Scientist: The target is conjugal transfer protein TraD from Candidatus Binataceae: MSNNANAIQNGNGNGHHSHEQGLRVHHLANLGGLIAIAGLDLEPPDFLLGALLSVAEEARKLRAEQRAQVASIGRKKLDERATGKRAWKSWQRARDLHALTLSTNQVRDIIEALGGHAPESPAHLVLALSQALTEAADEAN

The starting minibinder is: DRYSSEVVFEVHDLADRIAEAGDRELLFRLLRVLIADEEIAQATANLMIDIRDDYGYDSEDLKSAIRSSVEDPDLAESLVRKLD

Structure prediction before any mutation:
Amino acid sequence: MSNNANAIQNGNGNGHHSHEQGLRVHHLANLGGLIAIAGLDLEPPDFLLGALLSVAEEARKLRAEQRAQVASIGRKKLDERATGKRAWKSWQRARDLHALTLSTNQVRDIIEALGGHAPESPAHLVLALSQALTEAADEAN
Amino acid sequence: DRYSSEVVFEVHDLADRIAEAGDRELLFRLLRVLIADEEIAQATANLMIDIRDDYGYDSEDLKSAIRSSVEDPDLAESLVRKLD
Repeated sequence: MSNNANAIQNGNGNGHHSHEQGLRVHHLANLGGLIAIAGLDLEPPDFLLGALLSVAEEARKLRAEQRAQVASIGRKKLDERATGKRAWKSWQRARDLHALTLSTNQVRDIIEALGGHAPESPAHLVLALSQALTEAADEAN
Repeated sequence: DRYSSEVVFEVHDLADRIAEAGDRELLFRLLRVLIADEEIAQATANLMIDIRDDYGYDSEDLKSAIRSSVEDPDLAESLVRKLD
């Protein structure tokens, strides 16, 4: 997720989605797998969101030992399903990568490695990266 | 300008999907670029461990990619040891 437009539908002065929001699509799909494992994927969206908001409120109150107990329940379910394995890998990756960043030159190198063309203008790099990631993801499926 | 950790995540997740699909040439092209950036090198080495364990890629090929791409030889050997 970008450091900018996603916060936003709401409030930081950008106000609109950027191409970096598309870069989260695979992470969000993996999180949706957790909802399916929990058996909630057919619930109406308003109920699902309300339940998740309630869980988030209670989760903020948990101490470390209580968190470990909750996690053991989830770990058991993840071990039972191949979809859960990808979601577990996605969560670990998001945690491990927190606060890491990429330079403009690194982004250019990634675009070229994926077979795309990295434009010289920094203003166009996000679009080019999003296109290269999308195309590479489509081919891998 | 710097790009956020969400971009790093999407690229690492894509590498995992490429590895699952079996496109070895594209995978190693991407991994060599990623492991060369020392700011994300530890996270990239963890990705390589996952890829080896999940899809059966050869440890020696991954170690070779690290050694050929990481300029600092002490860092390169530190990363290579993670694959042991």

Colleague: All the structures and binding effects here come from computation rather than measurement.

Scientist: In the binder, R2 hydrogen-bonds to target T101, and E6 forms a salt bridge with target R24. True or false: R2->L/E6->Y binds less tightly than the starting design.

Colleague: True, it is predicted to bind less tightly. No reliable bound arrangement emerges. Leucine cannot make arginine's side-chain hydrogen bonds and tyrosine lacks the charge, so either substitution could be responsible.

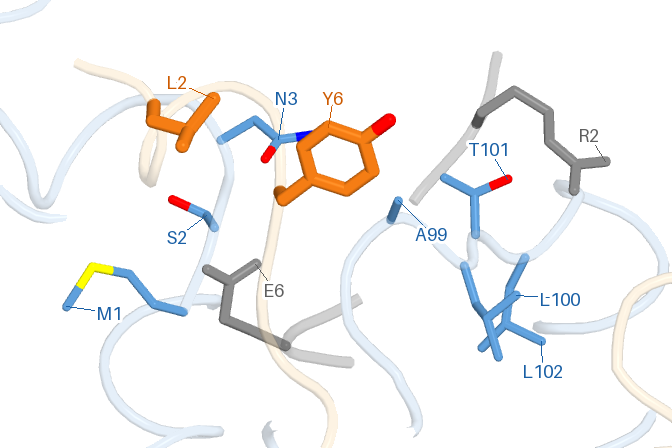
R2->L/E6->Y near target T101 and L102, with old side chains gray, new ones orange and target residues blue. Each close-up shows one of several predicted models, with close polar atoms joined by dashes; the description keeps to bonds found in a majority of the models.

Scientist: In the binder's first helix, L14 rests against target L114, L133, A136 and A137, while D16 pairs with target R86, K89 and R93. Does L14->M/D16->E strengthen binding?

Colleague: No, predicted binding stays about the same, so the starting design stands. E16 keeps the salt bridges, while M14 loses L114 and binder Y55 loses its hydrogen bond to target K89. Conserving hydrophobicity and charge probably makes this tolerable.

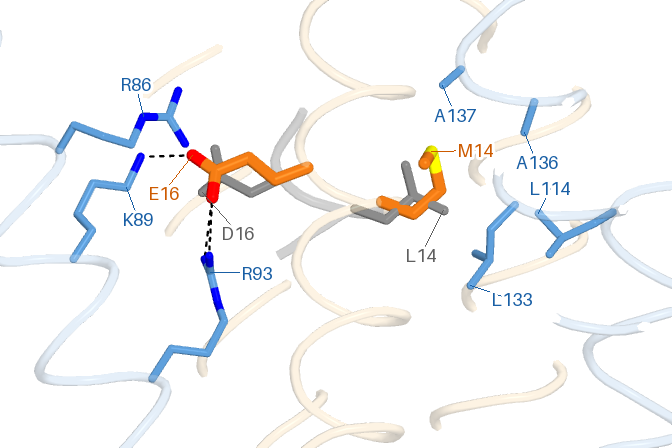
L14->M/D16->E with target R86, K89, R93, L114 and L133.

Scientist: Binder R17 sits near the similarly charged target R86, and binder R29 hydrogen-bonds to the backbone of target A113. Is binding preserved in R17->L/R29->E?

Colleague: No, it's predicted to be reduced, and the placement becomes uncertain. Any relief from charge repulsion may be outweighed because glutamate cannot donate that hydrogen bond.

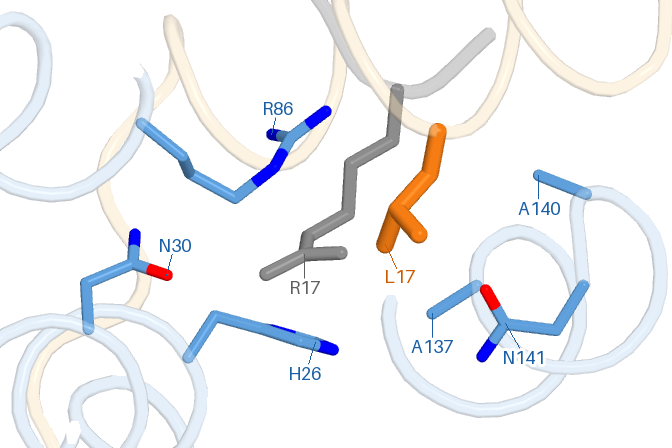
R17->L with target R86, A137, A140 and N141.

Scientist: Binder Y3 makes a backbone hydrogen bond with target L102 and nestles against it, T104, V107 and V126. Is Y3->L/R17->A expected to enhance or reduce affinity?

Colleague: It is expected to reduce it, with no dependable docking. Leucine may cover that patch less well than a ring, though losing R17 could also matter.

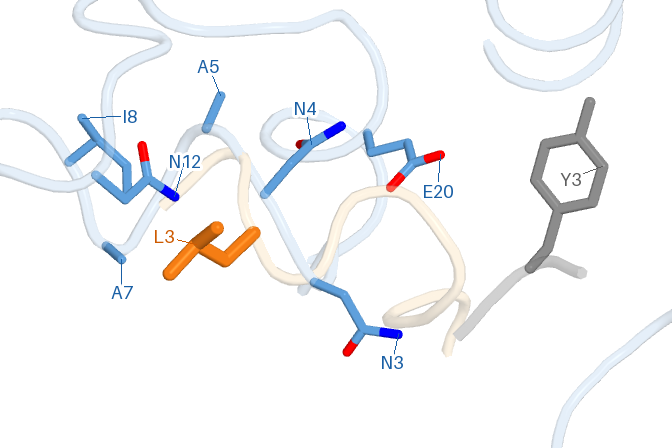
Y3->L with target N3, N4, A5 and I8.

Scientist: Binder F9 lies against target S90, R93, A94 and L97. Is the F9->W variant a weaker or stronger partner?

Colleague: Apparently neither, in the predictions, so it isn't kept. Tryptophan retains those neighbors and hydrogen-bonds to the S90 backbone, and binder D13 gains a salt bridge to target R86. There seems to be room for extra bulk but little reward.

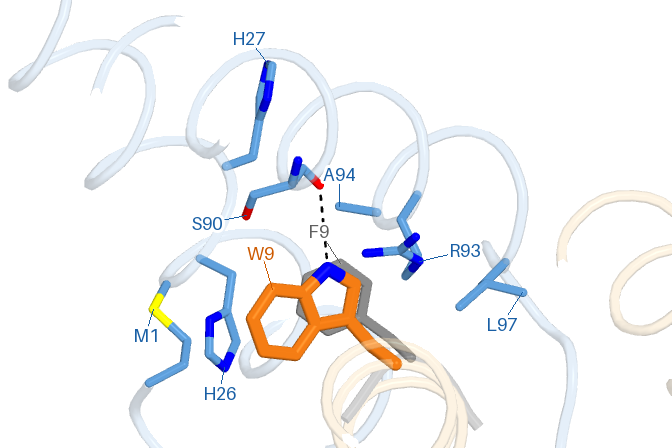
F9->W with target S90, R93, A94 and L97.

Scientist: Binder H12 touches target R93 and L97. How does H12->F look for binding?

Colleague: Very promising: predicted binding improves greatly, making this the best design so far. The neighbors are unchanged, but a nonpolar ring probably suits leucine and arginine's hydrocarbon stem better, and costs less to remove from water than histidine.

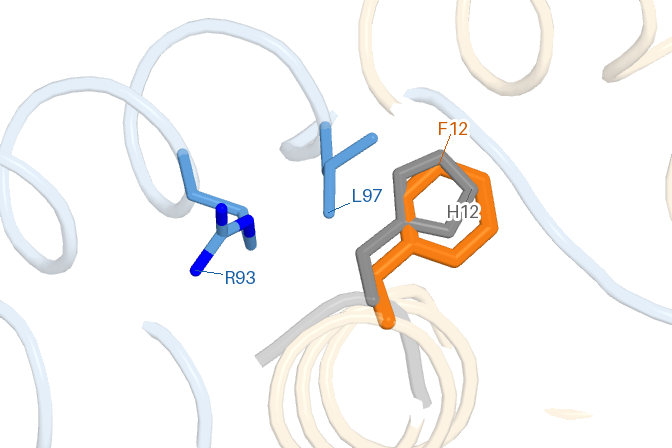
H12->F with target R93 and L97.

Scientist: Binder Y3 now contacts target L102, T104 and V107, while D50, in the third helix, only grazes target R93. True or false: Y3->F/D50->E binds less tightly than the best design so far.

Colleague: False; it is predicted to bind more tightly, and both substitutions carry forward. F3 adds target L125 and V126, and E50 forms a salt bridge with R93, although binder F12 loses touch with that arginine. Dropping a hydroxyl in a hydrophobic patch and lengthening an acid could each help.

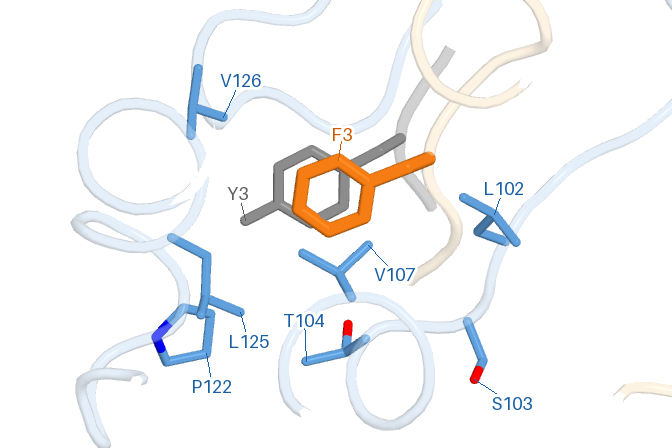
Y3->F with target L102, V107, L125 and V126.

Scientist: Here binder R17 just brushes target A140, and binder A43 brushes target L97 and L100. Does R17->V/A43->L strengthen binding?

Colleague: No, predicted binding gets much weaker, without a trustworthy complex. Leucine might crowd a tight space, or valine might unsettle the first helix; those faint contacts don't settle it.

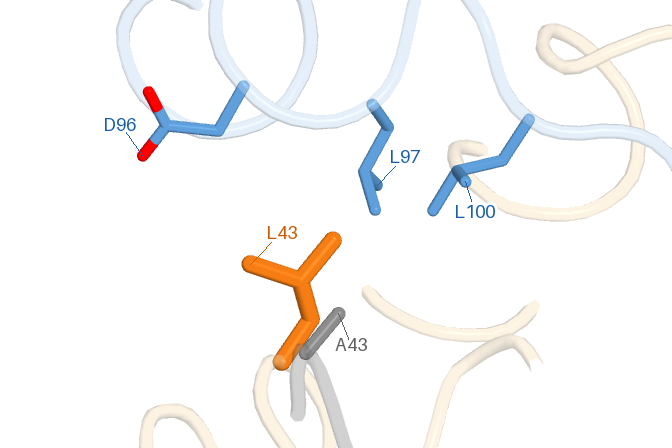
A43->L with target D96, L97 and L100.

Scientist: In the binder's second helix, L26 leans on target L114, and R29 bonds to the target's A113 backbone. Is binding preserved in L26->A/R29->K?

Colleague: No, the prediction is that it's reduced. A26 makes no lasting contact, and K29 touches A113 without the hydrogen bond. Both losses plausibly loosen this edge of the interface.

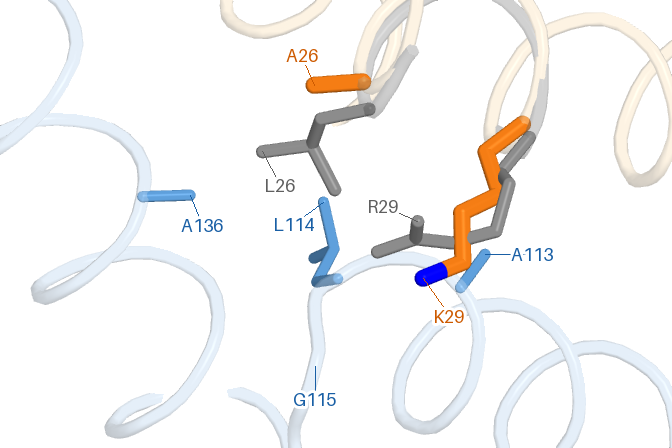
L26->A/R29->K with target A113 and L114.

Scientist: Binder Y55 hydrogen-bonds to target K89. Is Y55->E expected to enhance or reduce affinity?

Colleague: It is expected to reduce it sharply. The binder shifts, E55 makes a backbone hydrogen bond with target R81 instead, and binder R2 loses its bond to the target's T101 backbone. Tyrosine's reach or ring may help hold the alignment.

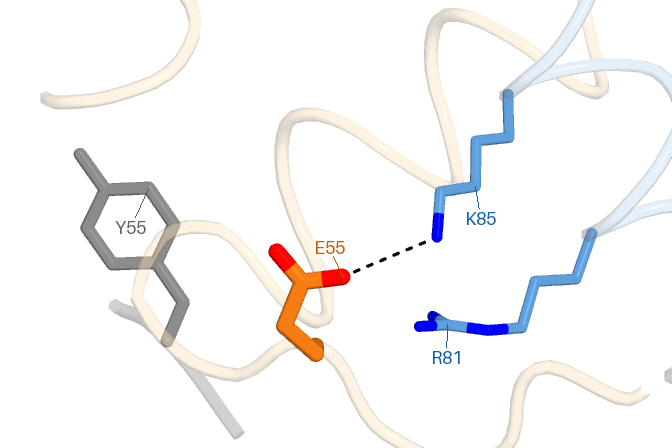
Y55->E with target R81 and K85.

Scientist: Binder E6 now touches target L23, and D37, in a binder loop, touches target Q106. Is E6->K/D37->S a weaker or stronger partner?

Colleague: Stronger, the modelling suggests, and it becomes the best design so far. K6 has no persistent target contact, while S37 adds a hydrogen bond to Q106. That bond may help, as may shedding an acid near target D109, but neither substitution is tested alone.

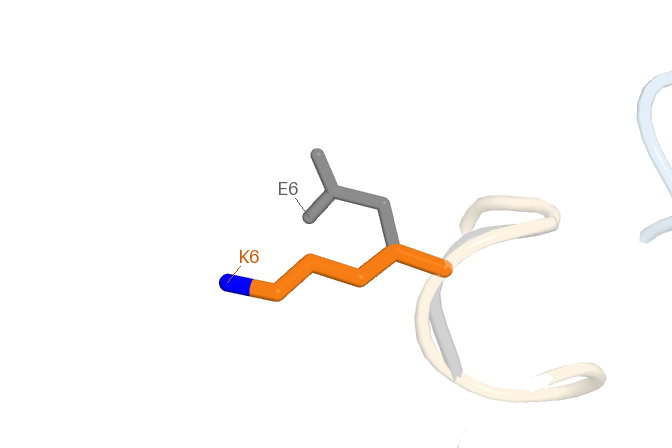
E6->K, with no target residue close enough to be drawn.

Scientist: Binder R17 lies against target R86, and binder L30 against target L114. How does R17->F/L30->Q look for binding?

Colleague: Very poor; predicted binding deteriorates badly. F17 finds target A137, A140 and N141, but Q30 hardly reaches L114. Putting a polar amide into a leucine pairing is a plausible cause, though every variant replacing R17 has also fared worse.

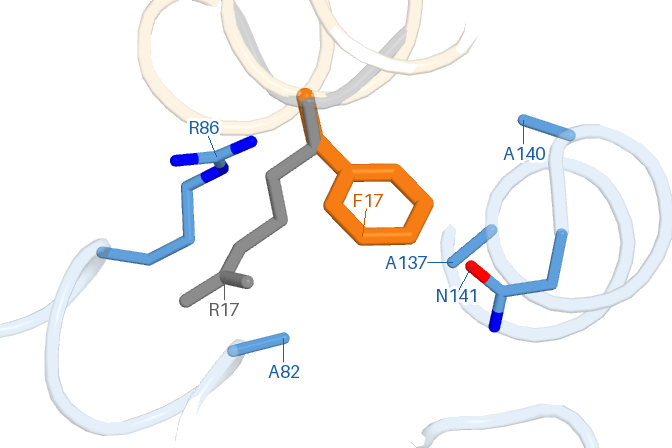
R17->F with target R86, A137, A140 and N141.

Scientist: Binder F9 contacts target S90, R93 and A94, and binder A21 contacts target A140. True or false: F9->V/A21->G binds less tightly than the best design so far.

Colleague: False; tighter binding is predicted, so both are kept. V9 touches R93, A94 and L97, while G21 nearly loses A140. Binder D13 and R17 gain hydrogen bonds to target S90 and N141, respectively. Smaller side chains may let the helix settle differently, though the credit can't be divided.

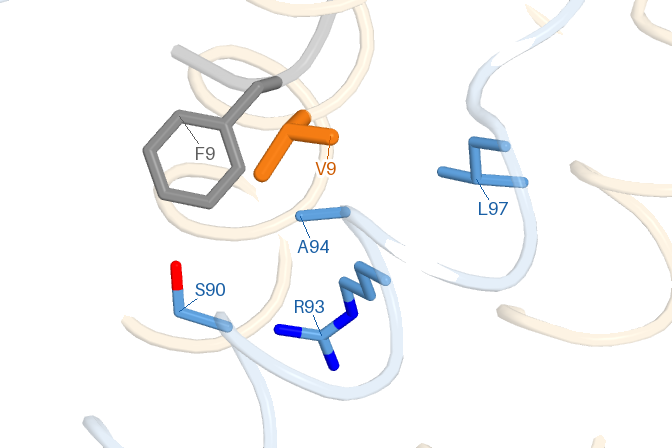
F9->V with target S90, R93, A94 and L97.

Scientist: Binder F3 sits among target L102, T104, V107, L125 and V126, while binder D58 has no regular partner. Does F3->Q/D58->N strengthen binding?

Colleague: No, computed binding gets weaker. Q3 keeps the backbone bond to L102 but otherwise rests only on V107, and N58 merely skims target H19. Lost hydrophobic coverage is the likelier cause.

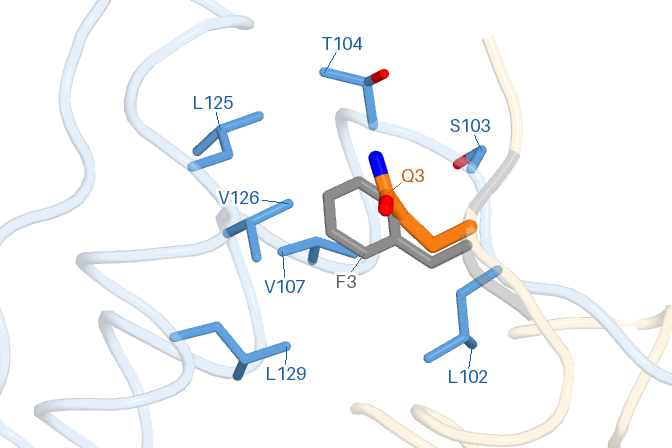
F3->Q with target L102, V107, L125 and V126.

Scientist: Binder Y55 still bonds to target K89. Is binding preserved in Y55->D?

Colleague: No, it's predicted to fall steeply, with no convincing bound position. As with glutamate, a charge opposite to lysine's seems no substitute for tyrosine's shape.

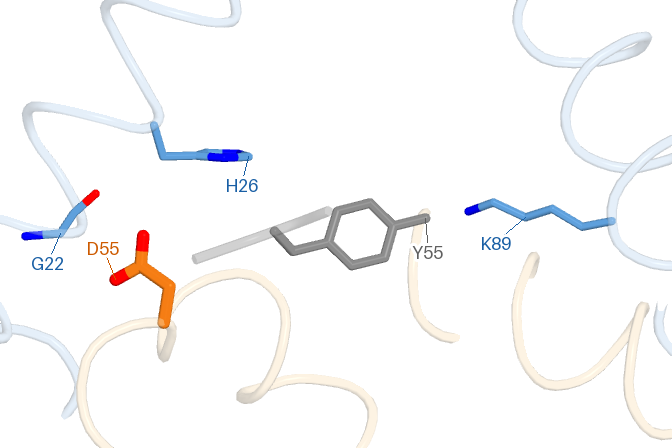
Y55->D with target G22, H26 and K89.

Scientist: Binder L34 presses against target I110. Is L34->N expected to enhance or reduce affinity?

Colleague: A large reduction is expected, and the docking becomes unreliable. Asparagine is close in size but polar, so it probably spoils a hydrophobic contact and may disturb the binder's own core.

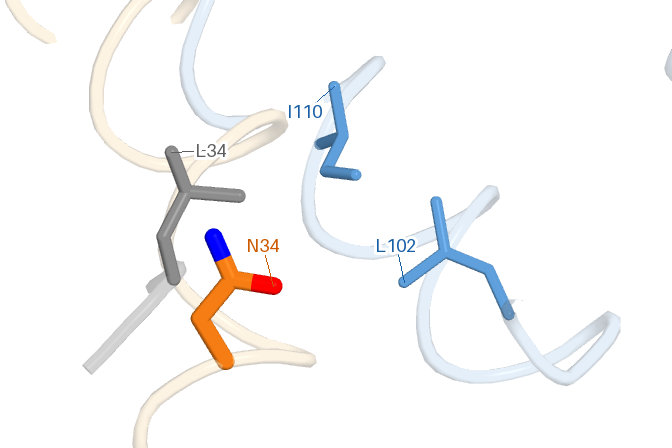
L34->N with target L102 and I110.

Scientist: Binder R2 bonds to target T101 and touches S103, and binder Y55 bonds to target K89. Is R2->Y/Y55->S a weaker or stronger partner?

Colleague: Much weaker, by prediction, with no well-defined complex. Serine offers a hydroxyl without tyrosine's reach, which fits the other results at 55, but losing R2 may contribute.

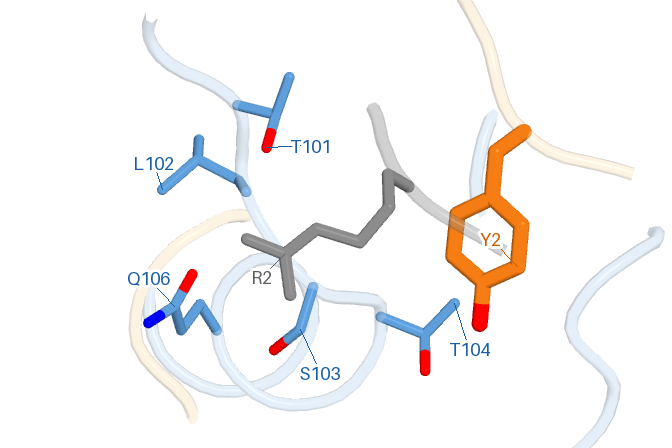
R2->Y with target T101, L102 and S103.

Scientist: Binder V33 lies against target D109 and I110. How does V33->R look for binding?

Colleague: Poor; modelled binding deteriorates greatly. R33 touches D109 without forming a salt bridge and loses I110. The compact hydrophobic contact seems worth more than a nearby opposite charge.

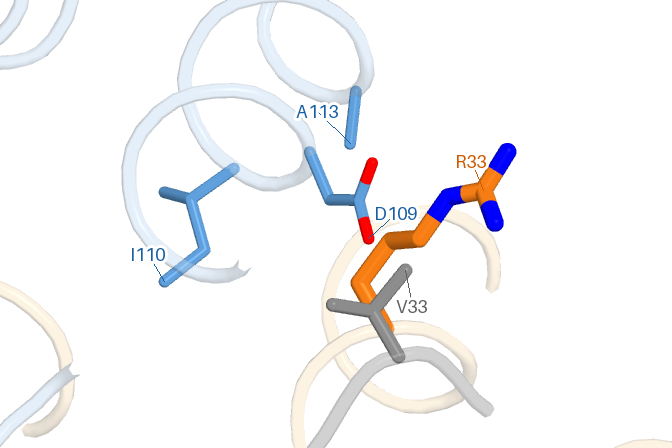
V33->R with target D109, I110 and A113.

Scientist: Binder V8 fits against target L100, T101 and L102. True or false: V8->Y binds less tightly than the best design so far.

Colleague: True, it is predicted to bind far less tightly. Y8 keeps those neighbors and even hydrogen-bonds to the T101 backbone, so the contacts don't explain the drop. The ring may be too bulky here.

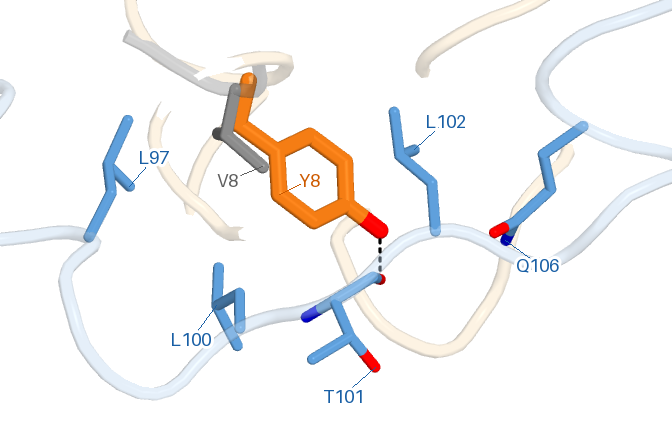
V8->Y with target L100, T101 and L102.

Scientist: Which design comes out best overall?

Colleague: The one combining Y3->F/E6->K/F9->V/H12->F/A21->G/D37->S/D50->E, predicted to bind far better than the start, with a confidently modelled interface: DRFSSKVVVEVFDLADRIAEGGDRELLFRLLRVLIASEEIAQATANLMIEIRDDYGYDSEDLKSAIRSSVEDPDLAESLVRKLD

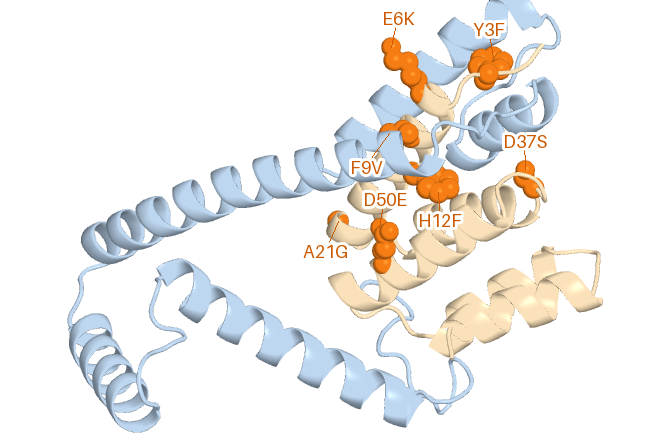
The final complex, with the target pale blue, the binder pale orange and side chains that differ from the start as orange spheres.

Scientist: What does this target want from a binder?

Colleague: The predictions favor nonpolar side chains on its hydrophobic surfaces. Binder F12 against target L97 is the clearest gain. Binder F3 covers target L102, V107, L125 and V126, and a small V8 sits by the target's L100 to L102 loop. Binder V11, V33 and L34 meet target I110, while binder L14, L26 and L30 meet target L114.

Around these, they favor acids at binder 13, 16, 20, 50 and 54, facing target R86, K89 and R93, and tyrosine at 55. Backbone bonds from binder 3 and 5 hold the target loop, and binder S37 bonds to target Q106. Arginines at binder 2, 17 and 29 look worth keeping, though each was replaced only alongside another substitution.

They disfavor polar or charged replacements at binder 33 and 34, and probably 3 and 30, along with a bulky ring at 8 and an acid at 55. An added hydrogen bond or a nearby opposite charge does not by itself predict tighter binding.